User: What is the starting design, and how does it sit on its target?

Reply: It is a nanobody against LiaR, a bacterial transcriptional regulatory protein. Every structure and outcome here is a computational prediction, not a measurement.

Target sequence: MDTRVMIVDDHKMFRDGLRVLINAEPDMEVVGEAVDGREAVEMARRLLPDVVVMDISMPGMNGIEAMRHLIRDRPEVKVIMLSMYSSGPLVQSVIAAGAAGYVLKGSDFAELAAAIRSARGRLGR

Starting nanobody, numbered sequentially: QVQLQESGGGLVQAGGSLRLSCAASGHTSSIKTMGWFRQAPGKEREFVGAILSIGDVTSYADSVKDRFTISRDNAKNTVYLEMNNLKPEDTAVYYCAARNLNTFPLSDEDNYKYWGQGTQVTVSS

Co-folded model of the target and the binder:
């Protein structure tokens, strides 16, 4: 019973790296990848992911806007935002929009993996 | 391994102020959130407030909002709880807690891995 993860980021090499790392974990799998917020919303309706890992900064529909659409469509979906930035106002706006987590892109993958597990509602023990 | 040490508890008159400190030691680089919980006699332990290291974003329980302030001194790995306009119902054992997660909400006690021994705060009328 793997956690079904969708990745949303406009940088191919970053997405490819995340896919490999997530799929190497015994309890999760990547079920879809999107390059922008509009594609992410459309794809999530079909794939029904448990967790969406989404970049904040994307051309067109940004990650916070996309998250609002995802949560409106399926309130049970858990969105973890990825960001290069750590400003308080940005983090607070992500929280207010309903994110399940906020992870810096430069951090160890273990931090993202722990956030995915925690967001799914499993106690990481 | 992380160890937490509270200090600053004591007896204070209603309307008074008190500042609690929580010093973290050990593998402190892994800590993503530090928070405060409290337990009054005969009641369940409840969330007071927490600070997320990313952006120094704070969150507070409604009962203490506008009276309590959490701040952090990164150089000392110490978090403070400044309690103002104290009331008899604030009487409790106050616990410092820490977690390695960047997930929300910050109030979920089950996500806190490390706990201090607690410090008594007594507010007399």
């Amino acid at each position: 019973m793997d956690t079904r993860v969708m990745i949303v980021d406009d940088h191919k090499m970053f997405r490819d790296g995340l896919r490999v790392l997530i799929n190497a974990e015994p309890d999760m799998e990547v079920v879809g990848e999107a390059v922008d917020g509009r594609e992410a919303v459309e794809m999530a309706r079909r794939l029904l992911p448990d967790v969406v890992v989404m970049d904040i900064s994307m051309p067109g529909m940004n990650g916070i806007e996309a998250m609002r659409h995802l949560i409106r469509d399926r309130p049970e979906v858990k969105v973890i935002m990825l960001s290069m930035y750590s400003s308080g106002p940005l983090v607070q706006s992500v929280i207010a929009a309903g994110a399940a987590g906020y992870v810096l892109k430069g951090s160890d993958f273990a931090e993202l993996a722990a956030a995915i597990r925690s967001a799914r509602g499993r106690l990481g023990r | 391994q992380v160890q937490l040490q509270e200090s600053g508890g004591g007896l204070v008159q209603a309307g008074g102020s008190l500042r609690l400190s929580c010093a973290a030691s050990g593998h402190t680089s892994s800590i993503k959130t530090m928070g405060w919980f409290r337990q009054a006699p005969g009641k369940e332990r409840e969330f007071v407030g927490a600070i997320l290291s990313i952006g120094d974003v704070t969150s507070y329980a409604d009962s203490v909002k506008d009276r309590f302030t959490i701040s952090r001194d990164n150089a000392k790995n110490t978090v403070y709880l400044e309690m103002n306009n104290l009331k008899p119902e604030d009487t409790a054992v106050y616990y410092c807690a820490a977690r390695n997660l960047n997930t929300f909400p910050l109030s979920d006690e089950d996500n806190y891995k490390y706990w201090g021994q607690g410090t008594q705060v007594t507010v007399s009328s």

The nanobody's CDR3 loop lies along a target strand, with backbone hydrogen bonds from Asn102 to LiaR's Tyr102 and from Phe104 to LiaR's Ala100. Phe104's ring rests against target Ile95 and the stretch from Ala99 to Tyr102, while the binder's Leu101 and Thr103 meet the helix bearing Ala114, Ala115 and Ser118.

In CDR2, Ile54 touches target Ser86 and Tyr102, Gly55 bonds to Ser86's backbone, and Val57 covers target Gly88 and Val91. Lys32 in CDR1 forms a salt bridge with LiaR's Glu111.

User: What happens when the binder takes two mutations, leucine 101 to glutamine and asparagine 111 to tyrosine?

Reply: Computed binding goes down. Tyr111 reaches target Ser118 and Arg122, where asparagine only grazed Ser118. But Gln101 loses leucine's contact with Ser118, and the binder's Thr103 loses its hydrogen bond there. Either mutation could be responsible.

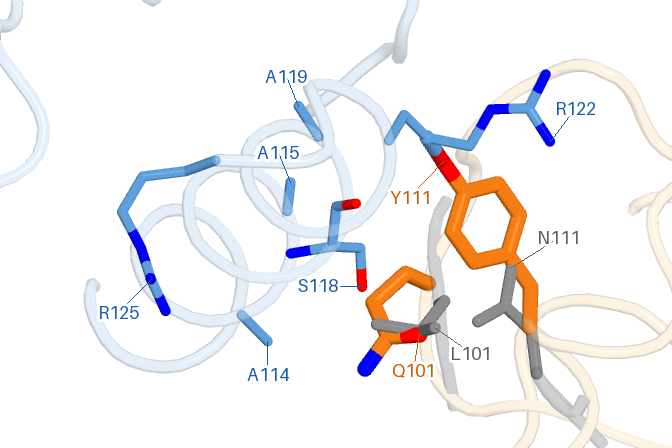
Leucine 101 to glutamine and asparagine 111 to tyrosine near target Ala114, Ser118 and Arg122, with old side chains gray, new ones orange and target residues blue. The close-ups each come from a single predicted structure, whose polar contacts are dashed; the text goes by what most predictions agree on, which may be fewer bonds.

User: And glycine 55 to glutamine with valine 57 to alanine?

Reply: Predicted affinity falls sharply. Gln55 touches target Ser86 and Ser87 but lacks glycine's backbone bond, and the smaller Ala57 lets go of target Gly88. Glycine may allow a loop shape that other residues resist, though this step doesn't isolate it.

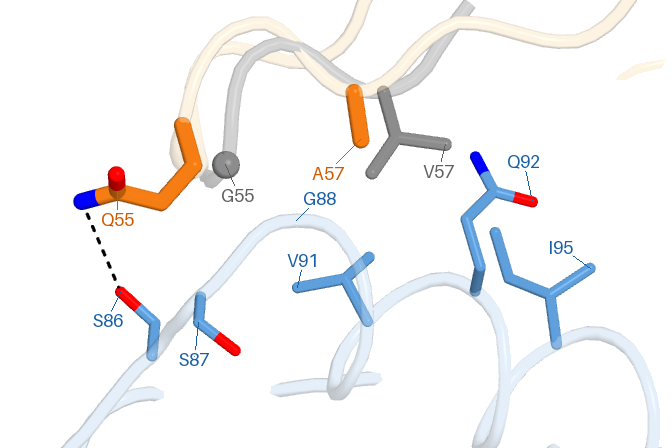
Glycine 55 to glutamine and valine 57 to alanine near target Ser86, Gly88 and Val91.

User: What about asparagine 102 to phenylalanine with phenylalanine 104 to isoleucine?

Reply: Computed binding goes far down, and no reliable pose emerges. Both original residues bonded to the target's backbone, so the pair plausibly disturbs how CDR3 docks.

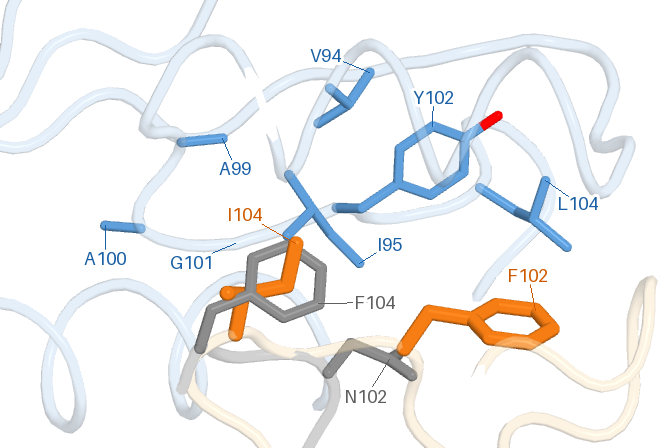
Asparagine 102 to phenylalanine and phenylalanine 104 to isoleucine near target Ile95, Ala100 and Tyr102.

User: How do valine 57 to glutamine and leucine 101 to serine fare?

Reply: They lower predicted affinity. Gln57 adds a hydrogen bond to target Gly88's backbone, while Ser101 trades target Ser118 for Ala115. Both replace hydrophobic side chains with polar ones, which may cost more than the bond returns.

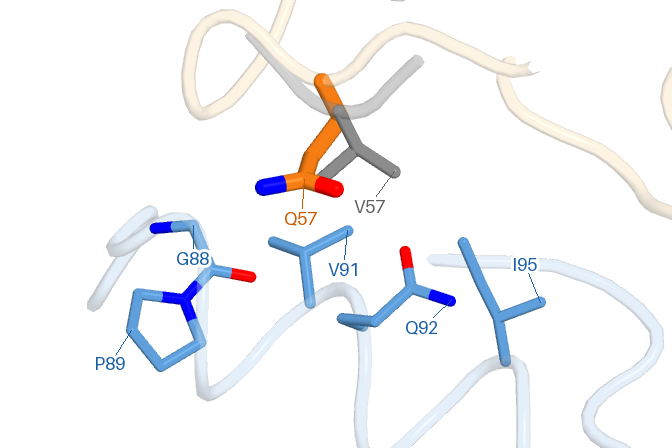
Valine 57 to glutamine near target Gly88, Val91 and Gln92.

User: What does isoleucine 54 to leucine do?

Reply: Predicted affinity rises, and this becomes the parent sequence. Leu54 retains target Ser86 and Tyr102 and adds target Val91 and Leu104. Its branch lies farther from the backbone, which may suit this hydrophobic patch in the present setting. The gain comes even though the binder's Thr103 loses its hydrogen bond.

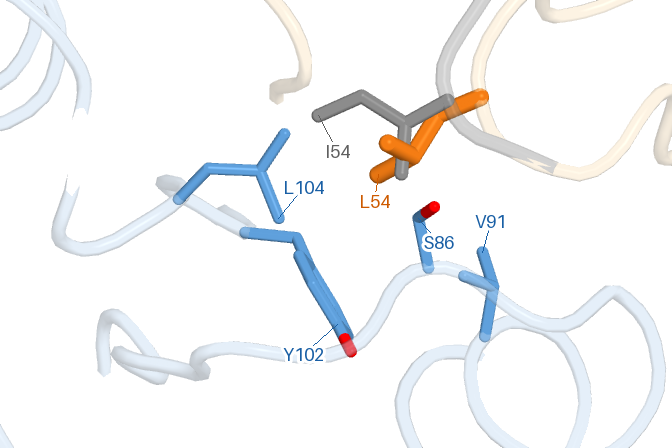
Isoleucine 54 to leucine near target Ser86, Val91, Tyr102 and Leu104.

User: From there, what about leucine 54 to valine with aspartate 110 to asparagine?

Reply: Computed binding goes down. The shorter valine no longer reaches target Leu104, and neutral Asn110 gives up the salt bridge that aspartate makes with target Arg125 in the parent sequence. Either loss could matter.

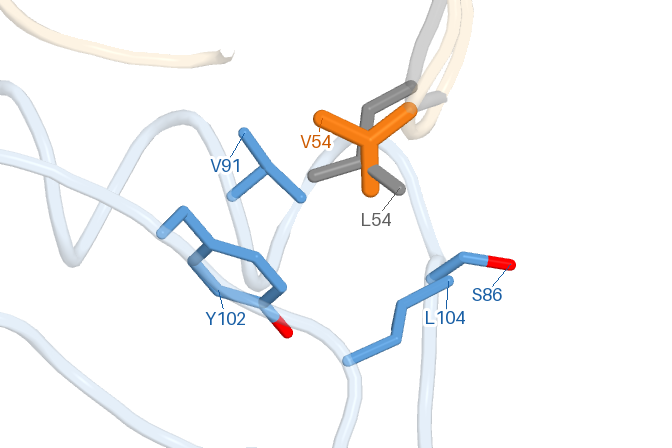
Leucine 54 to valine near target Val91, Tyr102 and Leu104.

User: And phenylalanine 104 to isoleucine alone?

Reply: Predicted affinity falls steeply, with no dependable placement of the nanobody. Isoleucine is hydrophobic too, so the surface from target Ile95 to Tyr102 seems to need the size or flatness of the ring.

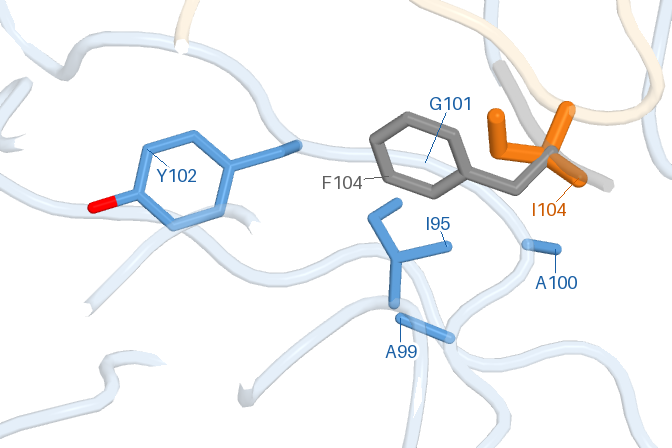
Phenylalanine 104 to isoleucine near target Ile95, Ala100 and Tyr102.

User: What about valine 57 to glutamine by itself?

Reply: Down goes computed binding. Glutamine keeps valine's contacts, reaches target Ile95 and bonds to target Gly88's backbone, but the binder's Gly55 loses its bond to Ser86. The new contacts may come at the price of shifting the loop.

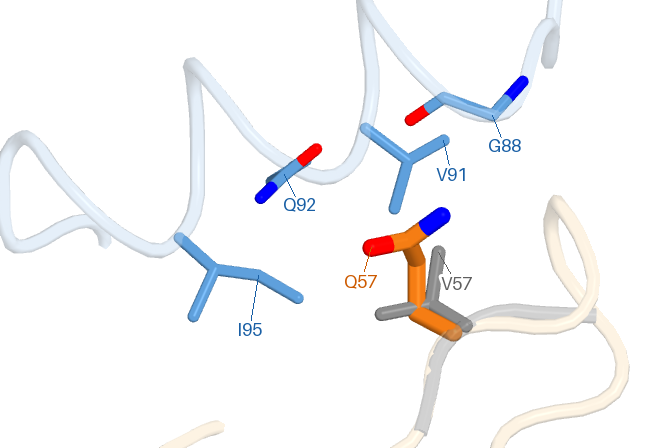
Valine 57 to glutamine near target Gly88, Val91, Gln92 and Ile95.

User: And valine 57 to alanine with phenylalanine 104 to serine?

Reply: There is a large fall in predicted affinity, and the pose becomes uncertain. Both side chains shrink, leaving less to cover target Val91 and Ile95. Losing the ring could suffice, judging by the isoleucine step.

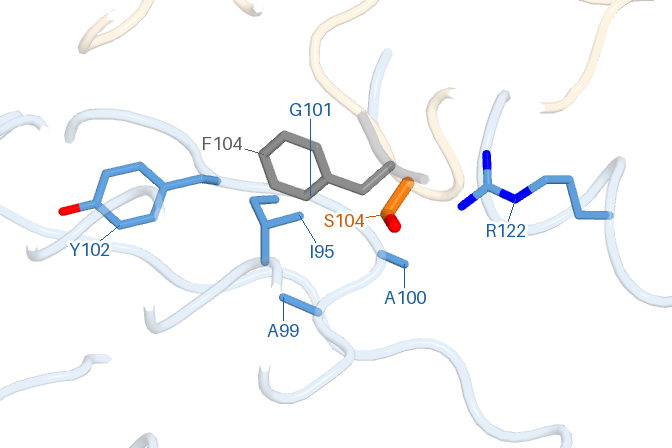
Phenylalanine 104 to serine near target Ile95, Ala100 and Tyr102.

User: How does phenylalanine 104 to glutamate compare?

Reply: Computed binding goes far down, without a trustworthy pose. A carboxylate is costly to strip of water and probably suits the ring's largely nonpolar site poorly.

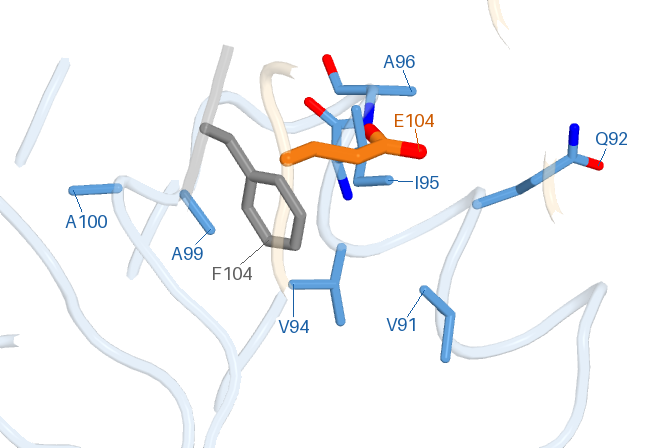
Phenylalanine 104 to glutamate, with the variant overlaid on the earlier pose, near target Val94, Ile95 and Ala99.

User: What about serine 53 to arginine with threonine 103 to leucine?

Reply: Computed binding goes up, and both mutations enter the parent sequence. Leu103 lies against target Ser118 as well as Ala115, while position 53 makes no lasting contact before or after. Elsewhere, the binder's Arg99 bonds to Ser118, its Leu101 reaches target Glu111, and its Asp108 forms a salt bridge with target Arg122. Fuller packing on the helix is plausible, but an indirect contribution from Arg53 can't be excluded.

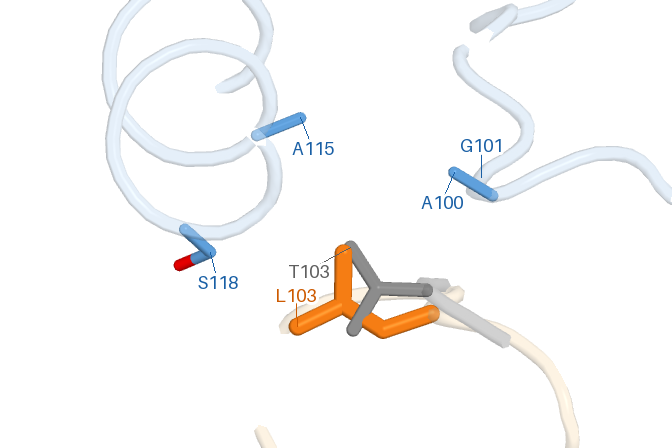
Threonine 103 to leucine near target Ala115 and Ser118.

User: And leucine 101 to glutamine with leucine 103 to isoleucine?

Reply: Predicted affinity falls a long way. Gln101 hydrogen-bonds to target Ala114 and Ser118 but leaves Glu111, and Ile103 loses target Ala115. The links made by the binder's Arg99 and Asp108 vanish too. This helix seems to favor the leucines' fit over added polar bonds.

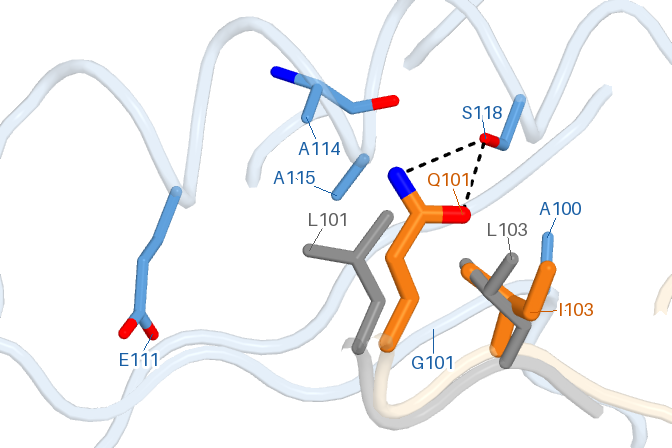
Leucine 101 to glutamine and leucine 103 to isoleucine near target Glu111, Ala114, Ala115 and Ser118.

User: What follows from glycine 55 to serine with phenylalanine 104 to arginine?

Reply: Computed binding goes down heavily, and no convincing pose remains. Arginine brings charge to the ring's site, while serine may constrain the backbone that bonded to target Ser86. Their effects can't be separated.

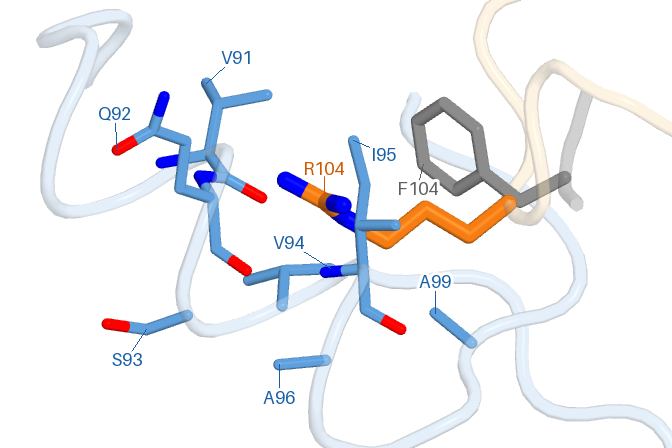
Phenylalanine 104 to arginine, with the variant overlaid on the earlier pose, near target Val91, Ile95 and Ala99.

User: And leucine 54 to methionine?

Reply: Predicted affinity falls. Methionine touches the same target residues, so the contacts don't explain it. Its more flexible chain may cost more to hold still.

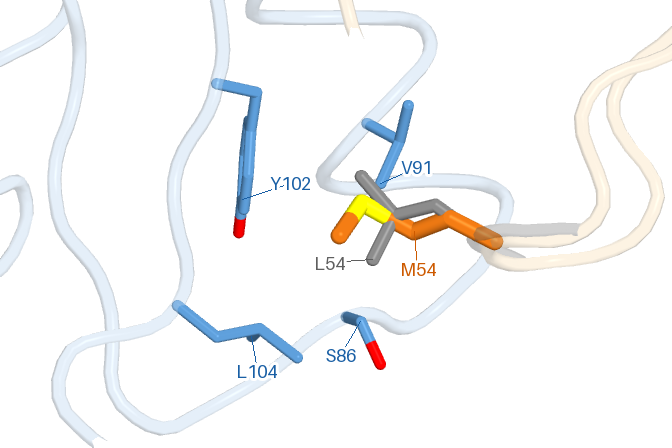
Leucine 54 to methionine near target Ser86, Val91, Tyr102 and Leu104.

User: What about leucine 54 to isoleucine?

Reply: Computed binding holds about level, and the parent sequence keeps leucine. Isoleucine now also reaches target Val91 and Leu104, so leucine's earlier advantage appears to depend on the surrounding sequence.

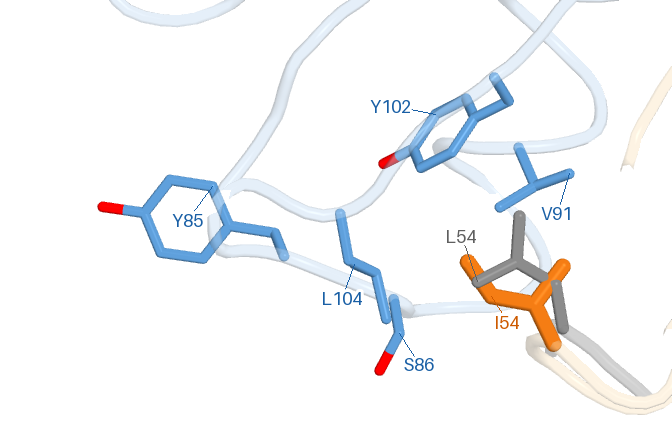
Leucine 54 to isoleucine near target Ser86, Val91, Tyr102 and Leu104.

User: How does this parent sequence take asparagine 102 to phenylalanine with phenylalanine 104 to isoleucine?

Reply: Predicted affinity again falls sharply, with no settled pose. A ring at binder position 102 doesn't compensate for removing the one at 104, and it replaces an asparagine that here both touches and hydrogen-bonds to target Tyr102.

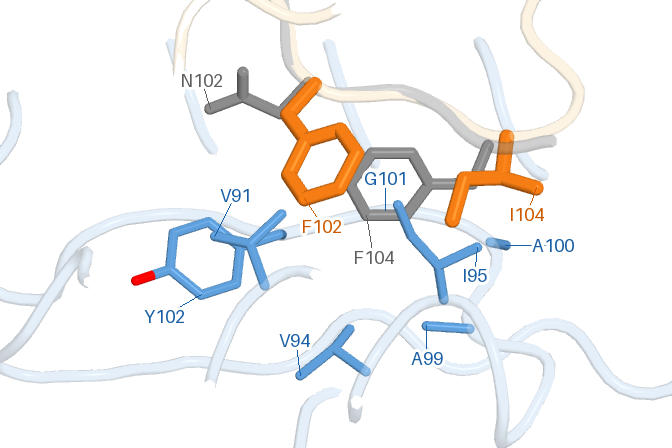
Asparagine 102 to phenylalanine and phenylalanine 104 to isoleucine near target Ile95, Ala100 and Tyr102.

User: And valine 57 to leucine with arginine 99 to glutamine?

Reply: Predicted affinity rises, and both are carried forward. Leu57 meets target Gly88, Val91 and Gln92 just as valine did, while Gln99 gives up arginine's bond to target Ser118. The larger leucine may fill its site better, but the contacts don't establish which mutation helps.

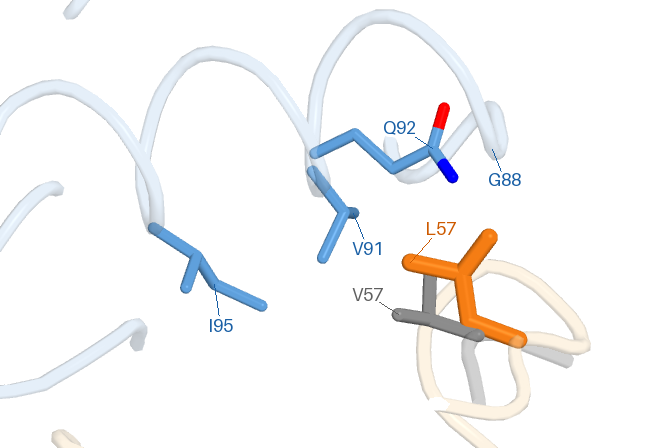
Valine 57 to leucine near target Gly88, Val91 and Gln92.

User: What does leucine 57 to lysine do?

Reply: Computed binding goes far down. Lysine holds no stable contact with the target, and the binder's Gly55 loses its bond to Ser86. The patch around target Val91 probably rejects a charged side chain.

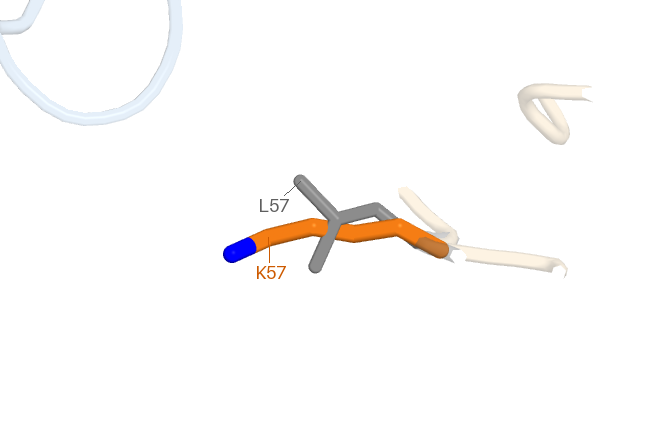
Leucine 57 to lysine, with the old binder overlaid on the new pose and no target residue near enough to draw.

User: Which design comes out best overall?

Reply: The one carrying Arg53, Leu54, Leu57, Gln99 and Leu103. Its predicted affinity is far above the start's, and its interface is modelled with confidence.

Its sequence: QVQLQESGGGLVQAGGSLRLSCAASGHTSSIKTMGWFRQAPGKEREFVGAILRLGDLTSYADSVKDRFTISRDNAKNTVYLEMNNLKPEDTAVYYCAAQNLNLFPLSDEDNYKYWGQGTQVTVSS

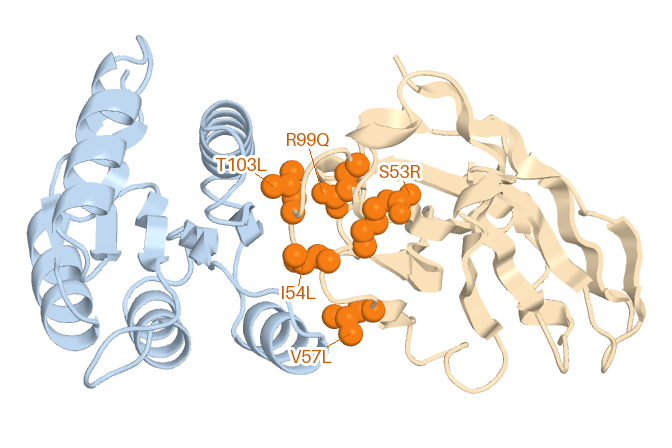
The whole final complex, with the target pale blue, the binder pale orange and side chains that differ from the start as orange spheres.

User: So what does this target want from a binder?

Reply: Above all, the predictions favor phenylalanine at binder position 104, against target Ile95 and Ala99 to Tyr102. They favor leucine or isoleucine at 54 and a nonpolar side chain such as leucine at 57, both around target Val91, plus leucines at 101 and 103 along the helix bearing target Ala114 to Ser118.

The best design also keeps backbone bonds from its Gly55 and Asn102, and salt bridges from Lys32 and Asp108 to target Glu111 and Arg122, though none is tested alone. The predictions argue against replacing the ring at 104, putting methionine at 54, placing glutamine or lysine at 57, and trading hydrophobic packing for extra hydrogen bonds.